Substitutions in a minibinder against a bacterial YbhB/YbcL family protein

The target was a bacterial Raf kinase inhibitor-like protein of the YbhB/YbcL family.

Target sequence: MKKALSVLVLSSSFLFSQGFTLKSETISGQLGIKQVFNGFGCTGENISPKLSWENPPKKTKSFAITMYDPDAPTGSGWWHWIVFDIPKDKKELKESFGNKESKEIVQSVTDYGKVGFGGACPPIGDKAHKYEFTIYALDVEKLGLTKDTTPAIVGYYINQHTIEKSTITAYYKR

Starting minibinder sequence: QDFIEEIVREARGRSEEELEELARRMKREYPDEFPDFEEIYESFRRNGLSAASAYYLAQLLREQ

This is the structural model for those sequences.
């Protein structure tokens, strides 16, 4: 009678790092009316979504967040929301953060020509546009930029200081 | 064609409602001049119109 030799392997669960990850309970692949612009013929609520993130790189000194439409037929997309100097100890932006001013966290001018969250408003008849919500972990505490700094310039400085980034993509058409 | 410069001068600093009225008039006056959103948007931008006004006006002018 052969006894099967069972080697009891005591395995510690090997936890894989999940990586730096942006999350949202409300961004589910399709933008809803909350994140649609109120203006330019769009009748959305223009409310910024709650965003949270996990596992930032250890060297992170601040975060930036953007909402960008690369499909806008402008030759350079459309910057809907630009946020930076987010303190390294922050783990979320609450719903409607983009609808009010903050003393510590800078929101700079968008392609709508104003500070704060500007929701989706793609041209009627276009295929669904992508809306990219990206968080950037930055190696500086502050970018040294202001609310009047233009989107391309902010994007340049974000890229210069990015350690790691994470993107959620949602779609919208009308 | 100088009508682009005229449009930009009339559009600068205008409300959405004023842009809507301007677009309706321009479509009547120049029905065949606005076939391509990106081309029109870039023309407005080159002539100094803000991104927001250029975007909305180009949408209104392309509208079927």
């Amino acid at each position: 009678m052969k006894k099967a030799l069972s080697v009891l392997v005591l395995s510690s669960s090997f936890l894989f790092s999940q990586g730096f990850t942006l999350k949202s309970e409300t961004i589910s692949g399709q933008l809803g009316i909350k994140q649609v612009f109120n203006g330019f013929g769009c009748t959305g609520e223009n409310i910024s979504p709650k965003l949270s993130w996990e596992n930032p790189p250890k060297k992170t000194k601040s975060f930036a967040i953007t909402m960008y439409d690369p499909d806008a037929p402008t030759g350079s997309g459309w910057w809907h929301w630009i946020v930076f100097d987010i303190p390294k100890d922050k783990k979320e932006l609450k719903e409607s953060f983009g609808n009010k001013e903050s003393k510590e966290i800078v929101q700079s001018v968008t392609d709508y020509g104003k500070v704060g969250f500007g929701g989706a408003c793609p041209p009627i008849g276009d295929k669904a546009h992508k809306y990219e919500f990206t968080i950037y972990a930055l190696d500086v505490e502050k970018l040294g930029l202001t609310k009047d700094t233009t989107p391309a310039i902010v994007g340049y400085y974000i890229n210069q200081h990015t350690i790691e980034k994470s993107t959620i993509t949602a779609y919208y058409k009308r | 064609q100088d009508f682009i410069e005229e449009i930009v001068r009339e559009a600068r600093g205008r409300s959405e409602e004023e842009l809507e009225e301007l677009a309706r008039r321009m479509k009547r006056e120049y029905p065949d001049e606005f076939p391509d959103f990106e081309e029109i948007y870039e023309s407005f931008r080159r002539n100094g119109l803000s991104a927001a006004s250029a975007y909305y006006l180009a949408q209104l002018l392309r509208e079927q």

All structures and binding outcomes described here were computed, not measured.

The first variant, E16L with R62N, scored far below the starting design, which remained the reference. In the binder's second helix, Glu16 had rested against target Gly39 and Phe40 and hydrogen-bonded to the Phe40 backbone. In its fourth helix, Arg62 had bonded to the backbone of target Ile124 and formed a salt bridge with Asp126. The variant could not be placed reliably, so losing these polar links was only a plausible cause.

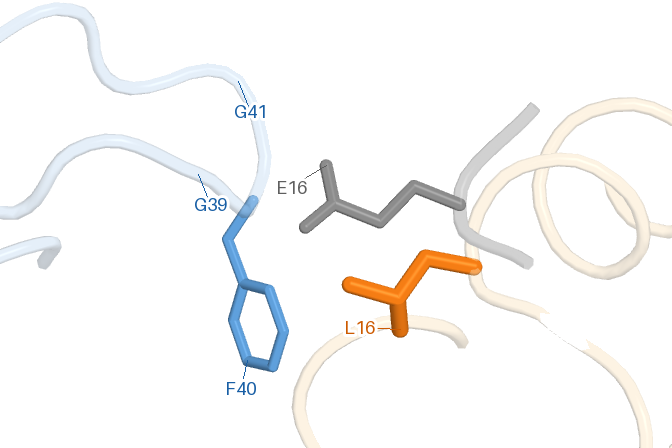
E16L near target Gly39, Phe40 and Gly41, with the old side chain gray, the new one orange and target residues blue. Throughout, dashed lines are the polar contacts of just the one model drawn; some don't hold up in repeat predictions, and the text doesn't count them.

Together, E38S and E42Q in the third helix were predicted to be helpful, and this variant became the reference. Binder Glu38 had contacted target Pro73 and Thr74 and bonded to the Gly75 backbone, whereas Ser38 only grazed Pro73. Position 42 brushed Thr74 and Gly75 both before and after. The contacts did not explain the gain, though removing negative charge may have contributed.

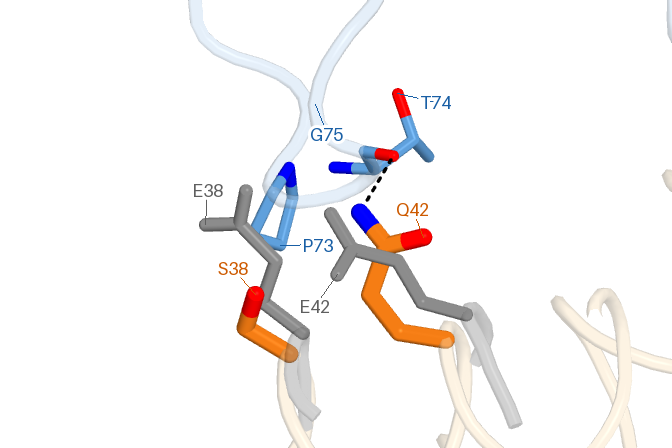
E38S and E42Q beside target Pro73, Thr74 and Gly75.

With Y41H and R62A, predicted affinity was much lower. Tyr41, in the binder's third helix, had lain against target Thr74 and Trp78, but the smaller histidine reached only Thr74. Binder Ala51 also lost Trp78, and Ala62 could not replace arginine's polar bonds. Either substitution could have been responsible.

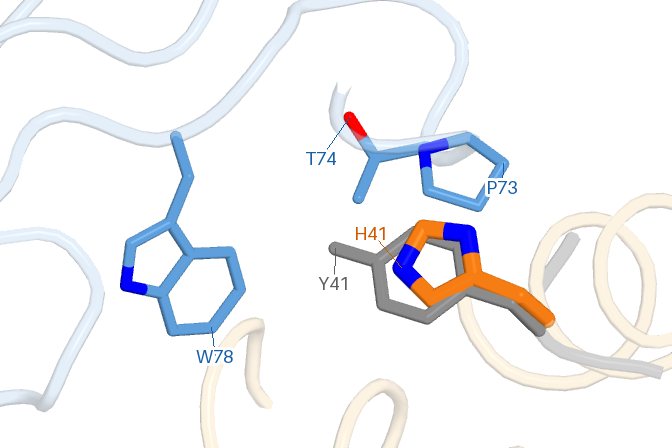
Y41H with target Pro73, Thr74 and Trp78.

Combining F37D and A52L gave a far poorer predicted binder, with no dependable placement on the target. Binder Phe37, in the third helix, had covered target Pro73 and Pro123, while Ala52, in the fourth, had sat against Phe40 and Tyr112. A charged aspartate probably suited the nonpolar proline rings badly, and leucine may have crowded its aromatic neighbors.

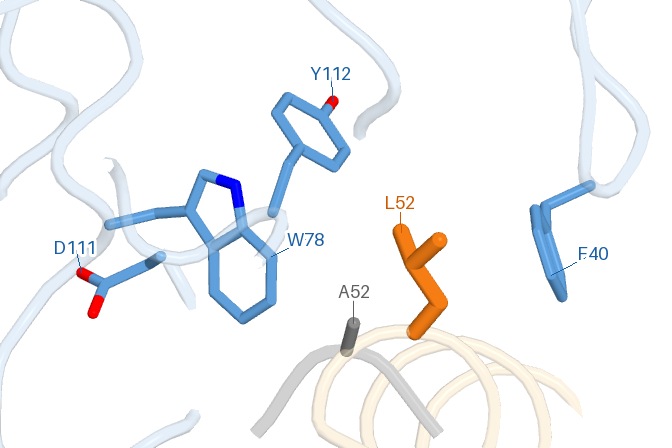
A52L among target Phe40, Trp78, Asp111 and Tyr112.

The pair E16G and Q59W was computed to be strongly unfavorable. From the binder's fourth helix, Gln59 had hydrogen-bonded to the target's Phe40 backbone and to Arg174. The new complex was too uncertain to interpret, but glycine removed the Glu16 side chain and tends to loosen helices, while tryptophan may have been too bulky.

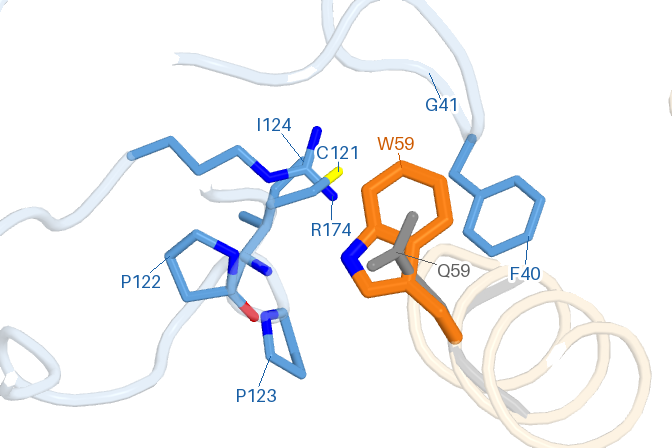
Q59W, with the variant laid onto the earlier design's pose, near target Phe40, Pro123 and Arg174.

A variant carrying A51Q and Y55H, both in the fourth helix, scored far below the reference. Binder Ala51 had touched target Trp78, and Tyr55 had nestled among Phe40, Thr74, Trp78 and Pro123 while bonding to the Cys121 backbone. No trustworthy arrangement emerged for the variant. Shrinking such a central ring could have been costly, as could enlarging the alanine.

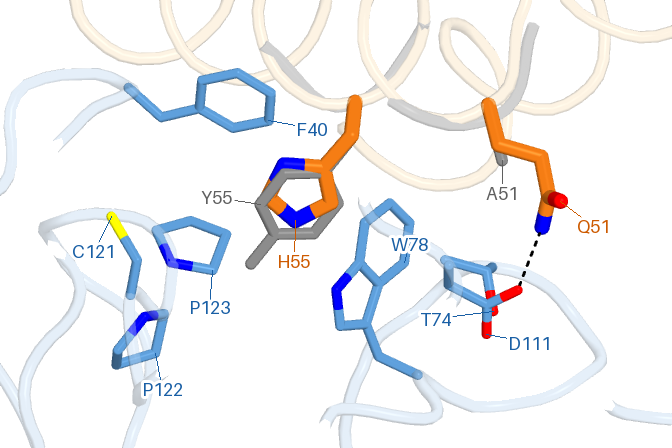
Y55H and A51Q with target residues including Phe40, Trp78 and Cys121.

A52I with Y56W was predicted to be harmful. In the binder's fourth helix, Ile52 added target Trp78 to alanine's contacts, and Trp56 reached Gly41 as well as the Phe40 that tyrosine had touched. However, binder Tyr55 lost Phe40, suggesting that the larger side chains gained their contacts at a neighbor's expense.

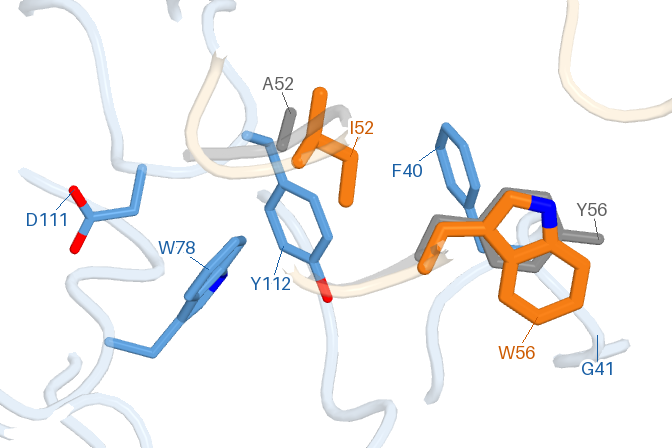
A52I and Y56W near target Phe40, Gly41, Trp78 and Tyr112.

For F37V with S38Y, predicted affinity was lower. Binder Val37 kept target Pro73 but no longer reached Pro123, while Tyr38 spread across Pro73, Thr74 and Gly75. Elsewhere, binder Tyr55 gained Pro73 but lost Phe40 and its Cys121 bond, and Gln59 lost its bond to Phe40. Reshaping the third helix apparently disturbed how the fourth sat.

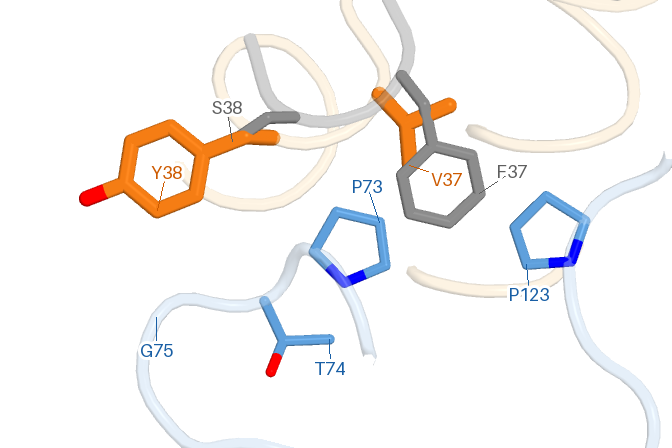
S38Y and F37V beside target Pro73, Thr74, Gly75 and Pro123.

E16N and A52S made a much poorer predicted binder. The shorter Asn16 still met target Phe40 but lost Gly39 and the backbone hydrogen bond, and binder Ser52 retained only target Tyr112. Both substitutions thus took something from the hold on Phe40, a likely reason for the drop.

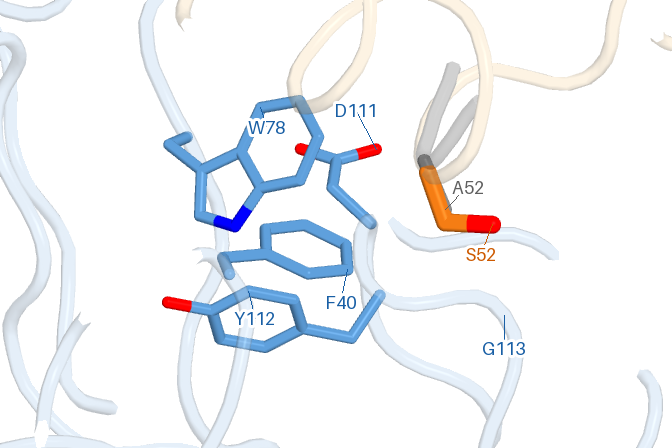
A52S with target Phe40, Trp78 and Tyr112 among its neighbors.

Introducing Y41S and R62W was computed to be highly unfavorable. Binder Ser41 only skimmed target Pro73 and Thr74, and Trp62 leaned on Pro123 in place of arginine's polar bonds. Binder Ala51, Ala52 and Gln59 lost Trp78, Phe40 and Arg174, respectively. Closer contact of Ser38 and Gln42 with the target's Pro73 loop evidently did not compensate.

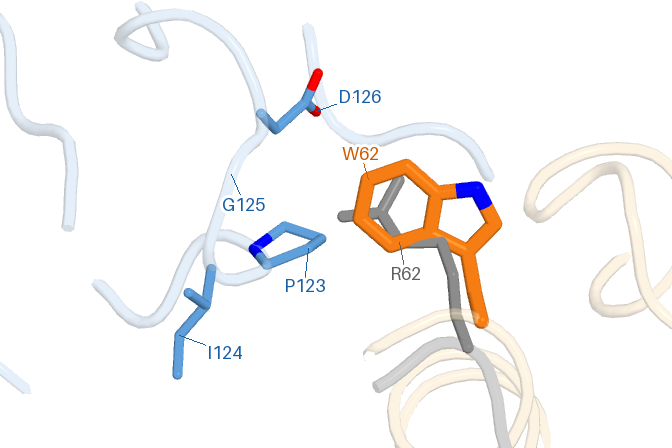
R62W near target Pro123, Ile124, Gly125 and Asp126.

The variant with Y55F and R62H scored below the reference. Binder Phe55 stayed against target Thr74, Trp78 and Pro123, but lost Phe40 and had no hydroxyl to offer Cys121. His62, shorter than arginine and usually uncharged, found no lasting partner. Keeping a large aromatic ring at position 55 may have limited the damage.

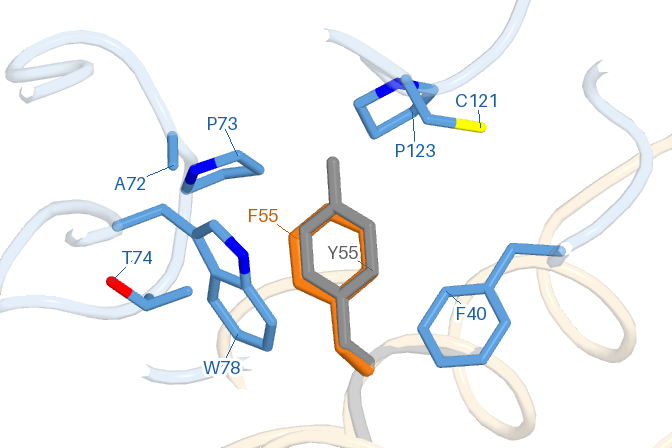
Y55F among target Phe40, Thr74, Trp78, Cys121 and Pro123.

S38Q with Y55S was predicted to be very harmful, and the binder's position became uncertain. Its Ser38 had had little contact to lose, whereas Tyr55 had spanned several target loops and the strand residue Trp78. Removing that ring was the likelier cause, although it was not tested alone.

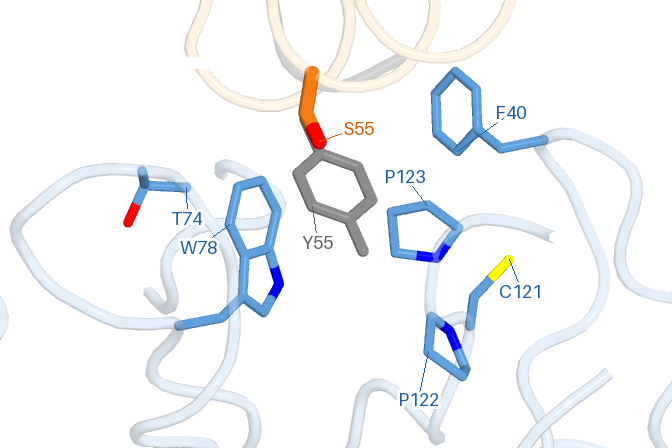
Y55S with target Phe40, Thr74, Trp78 and Pro123 nearby.

After A51M and E63R, predicted affinity was far lower. Binder Met51 kept target Trp78 and added Asp111, and Ser38 gained a bond to the Pro73 backbone. In the binder's terminal loop, Glu63 had lightly touched target Ile124 and Arg174, but Arg63 made no persistent contact. The contacts offered little explanation; crowding at position 51 and repulsion from Arg174 were both possible.

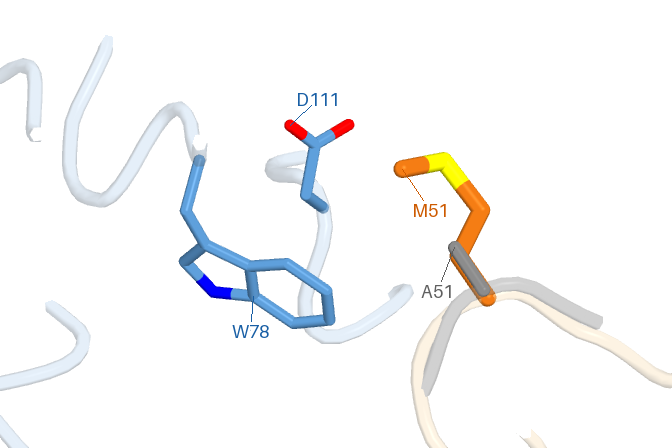
A51M beside target Trp78 and Asp111.

F37M and A52P were computed to be favorable together and were carried into the reference. Binder Met37 kept target Pro73 and Pro123, and Pro52 kept Phe40 and Tyr112. Binder Ser38 and Gln42 settled against Pro73 and Thr74, respectively, although Tyr55 lost its Cys121 bond. Flexible methionine and compact, rigid proline may simply have fitted the same surfaces better.

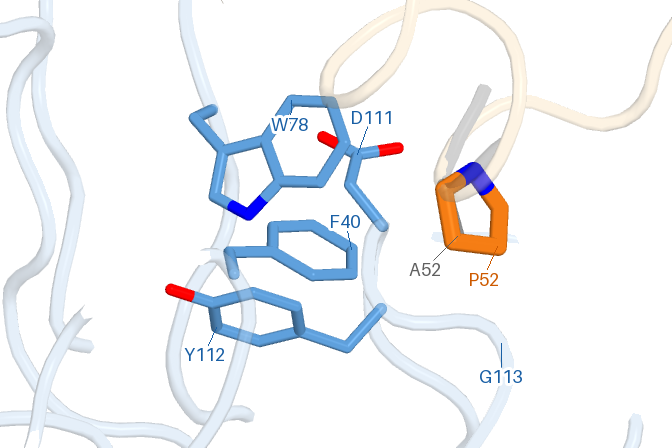
A52P near target Phe40, Trp78 and Tyr112.

A51G with E63N scored below this new reference. Without alanine's methyl group, binder Gly51 scarcely reached target Trp78. Binder Glu63, which in the reference now met target Ile124 and formed a salt bridge with Arg174, gave way to an asparagine that did neither. Gln59 also lost its bond to target Phe40, so several small losses may have added up.

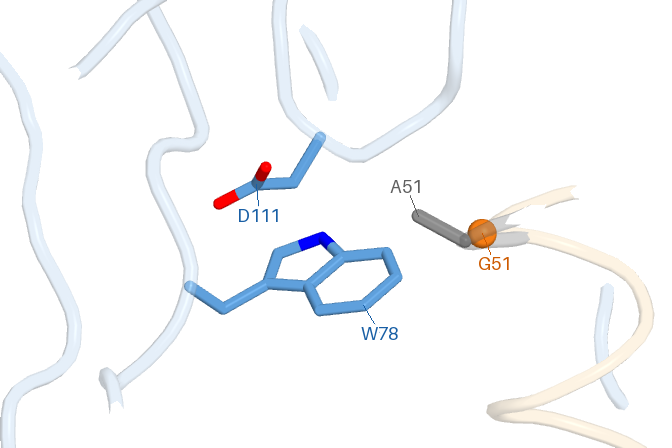
A51G next to target Trp78 and Asp111.

The combination of E16R and A51S was a far poorer predicted binder. Arg16 gave up glutamate's contact and hydrogen bond with target Phe40. Binder Ser51 traded nonpolar contact with Trp78 for a bond to the backbone of target Asp111, which apparently could not make up for the losses at both aromatic residues.

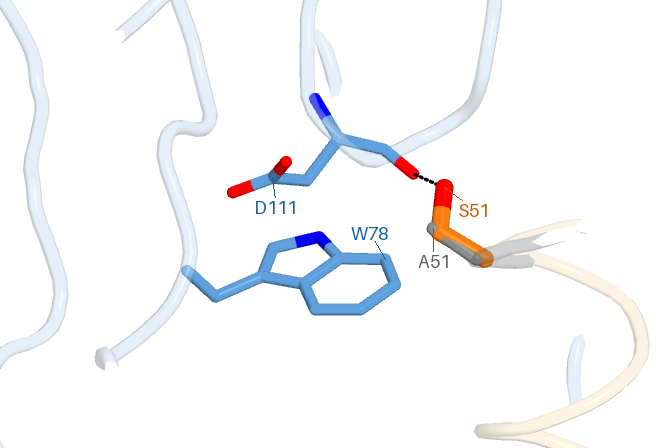
A51S with target Trp78 and Asp111.

With D32G and Q59M, predicted affinity was higher, and both substitutions joined the reference. Binder Met59 stayed against target Pro123 while giving up glutamine's bond to Phe40, and Tyr55 gained target Ala72. A nonpolar side chain may have suited Pro123 better. Position 32, in a binder loop, engaged the target in neither form, but an indirect benefit from glycine remained possible.

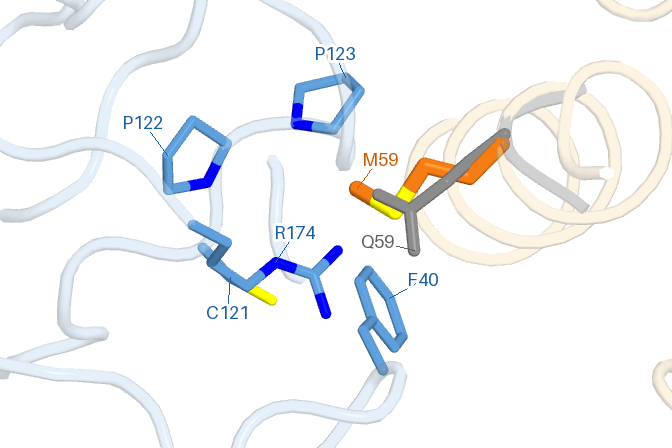
Q59M near target Phe40, Pro123 and Arg174.

R62Y and E63M were predicted to be severely harmful. Binder Tyr62 lost the links to target Ile124 and Asp126, while Met63 lay against Pro123 and Ile124, where glutamate had only brushed Ile124. Binder Ser38 gained bonds to the Pro73 and Gly75 backbone and Pro52 gained Phe40, though Tyr55 lost Ala72. As in earlier variants, new contacts seemed unable to replace the arginine.

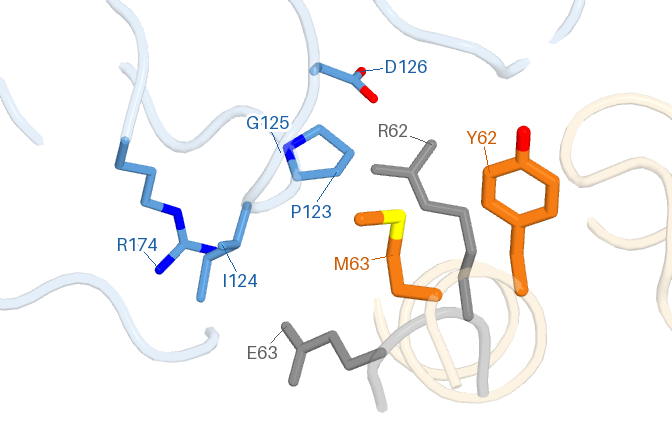
R62Y and E63M beside target Pro123, Ile124, Asp126 and Arg174.

R24K with D36N was predicted to be harmless, scoring about level with the reference, which was kept. Neither position 24, in the binder's second helix, nor position 36, in a loop, held onto the target before or after, consistent with the lack of effect.

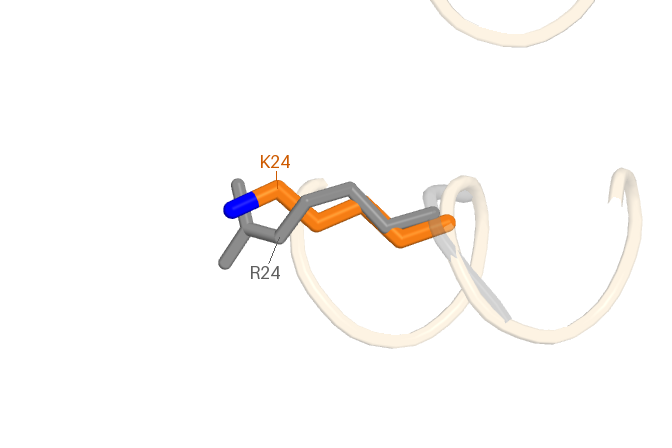
R24K, with no target residue close enough to be drawn.

The best design overall carried D32G, F37M, E38S, E42Q, A52P and Q59M. It scored far above the starting design, and its interface was predicted with confidence.

Final minibinder sequence: QDFIEEIVREARGRSEEELEELARRMKREYPGEFPDMSEIYQSFRRNGLSAPSAYYLAMLLREQ

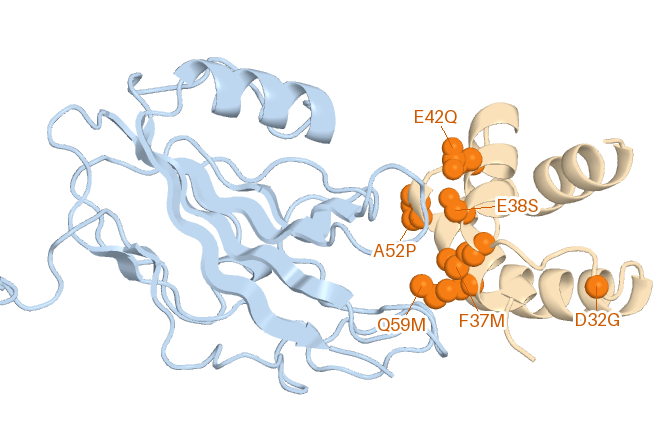
The whole final complex, with the target pale blue, the binder pale orange and side chains that differ from the start as orange spheres.

Against this target, the predictions favored an aromatic center, with binder Tyr55 among target Phe40, Ala72, Pro73, Thr74, Trp78 and Pro123, flanked by binder Tyr41 on Thr74 and Trp78 and Tyr56 on Phe40. They also favored two polar anchors: binder Glu16 at the Phe40 backbone, and Arg62 at Ile124 and Asp126. Every variant that replaced one of these five binder residues scored lower, although substitutions always came in pairs, so individual roles remained inferences.

Around this core, the preferred binder side chains were compact and nonpolar at Ala51 and Pro52, facing target Trp78 and Tyr112; methionines at positions 37 and 59, against the target's prolines; and neutral and polar at Ser38 and Gln42, beside Pro73 and Thr74. The predictions argued against bulky or polar side chains at positions 51 and 52, short or charged ones at 37, smaller ones at 41 and 55, and trading either polar anchor for extra contact elsewhere.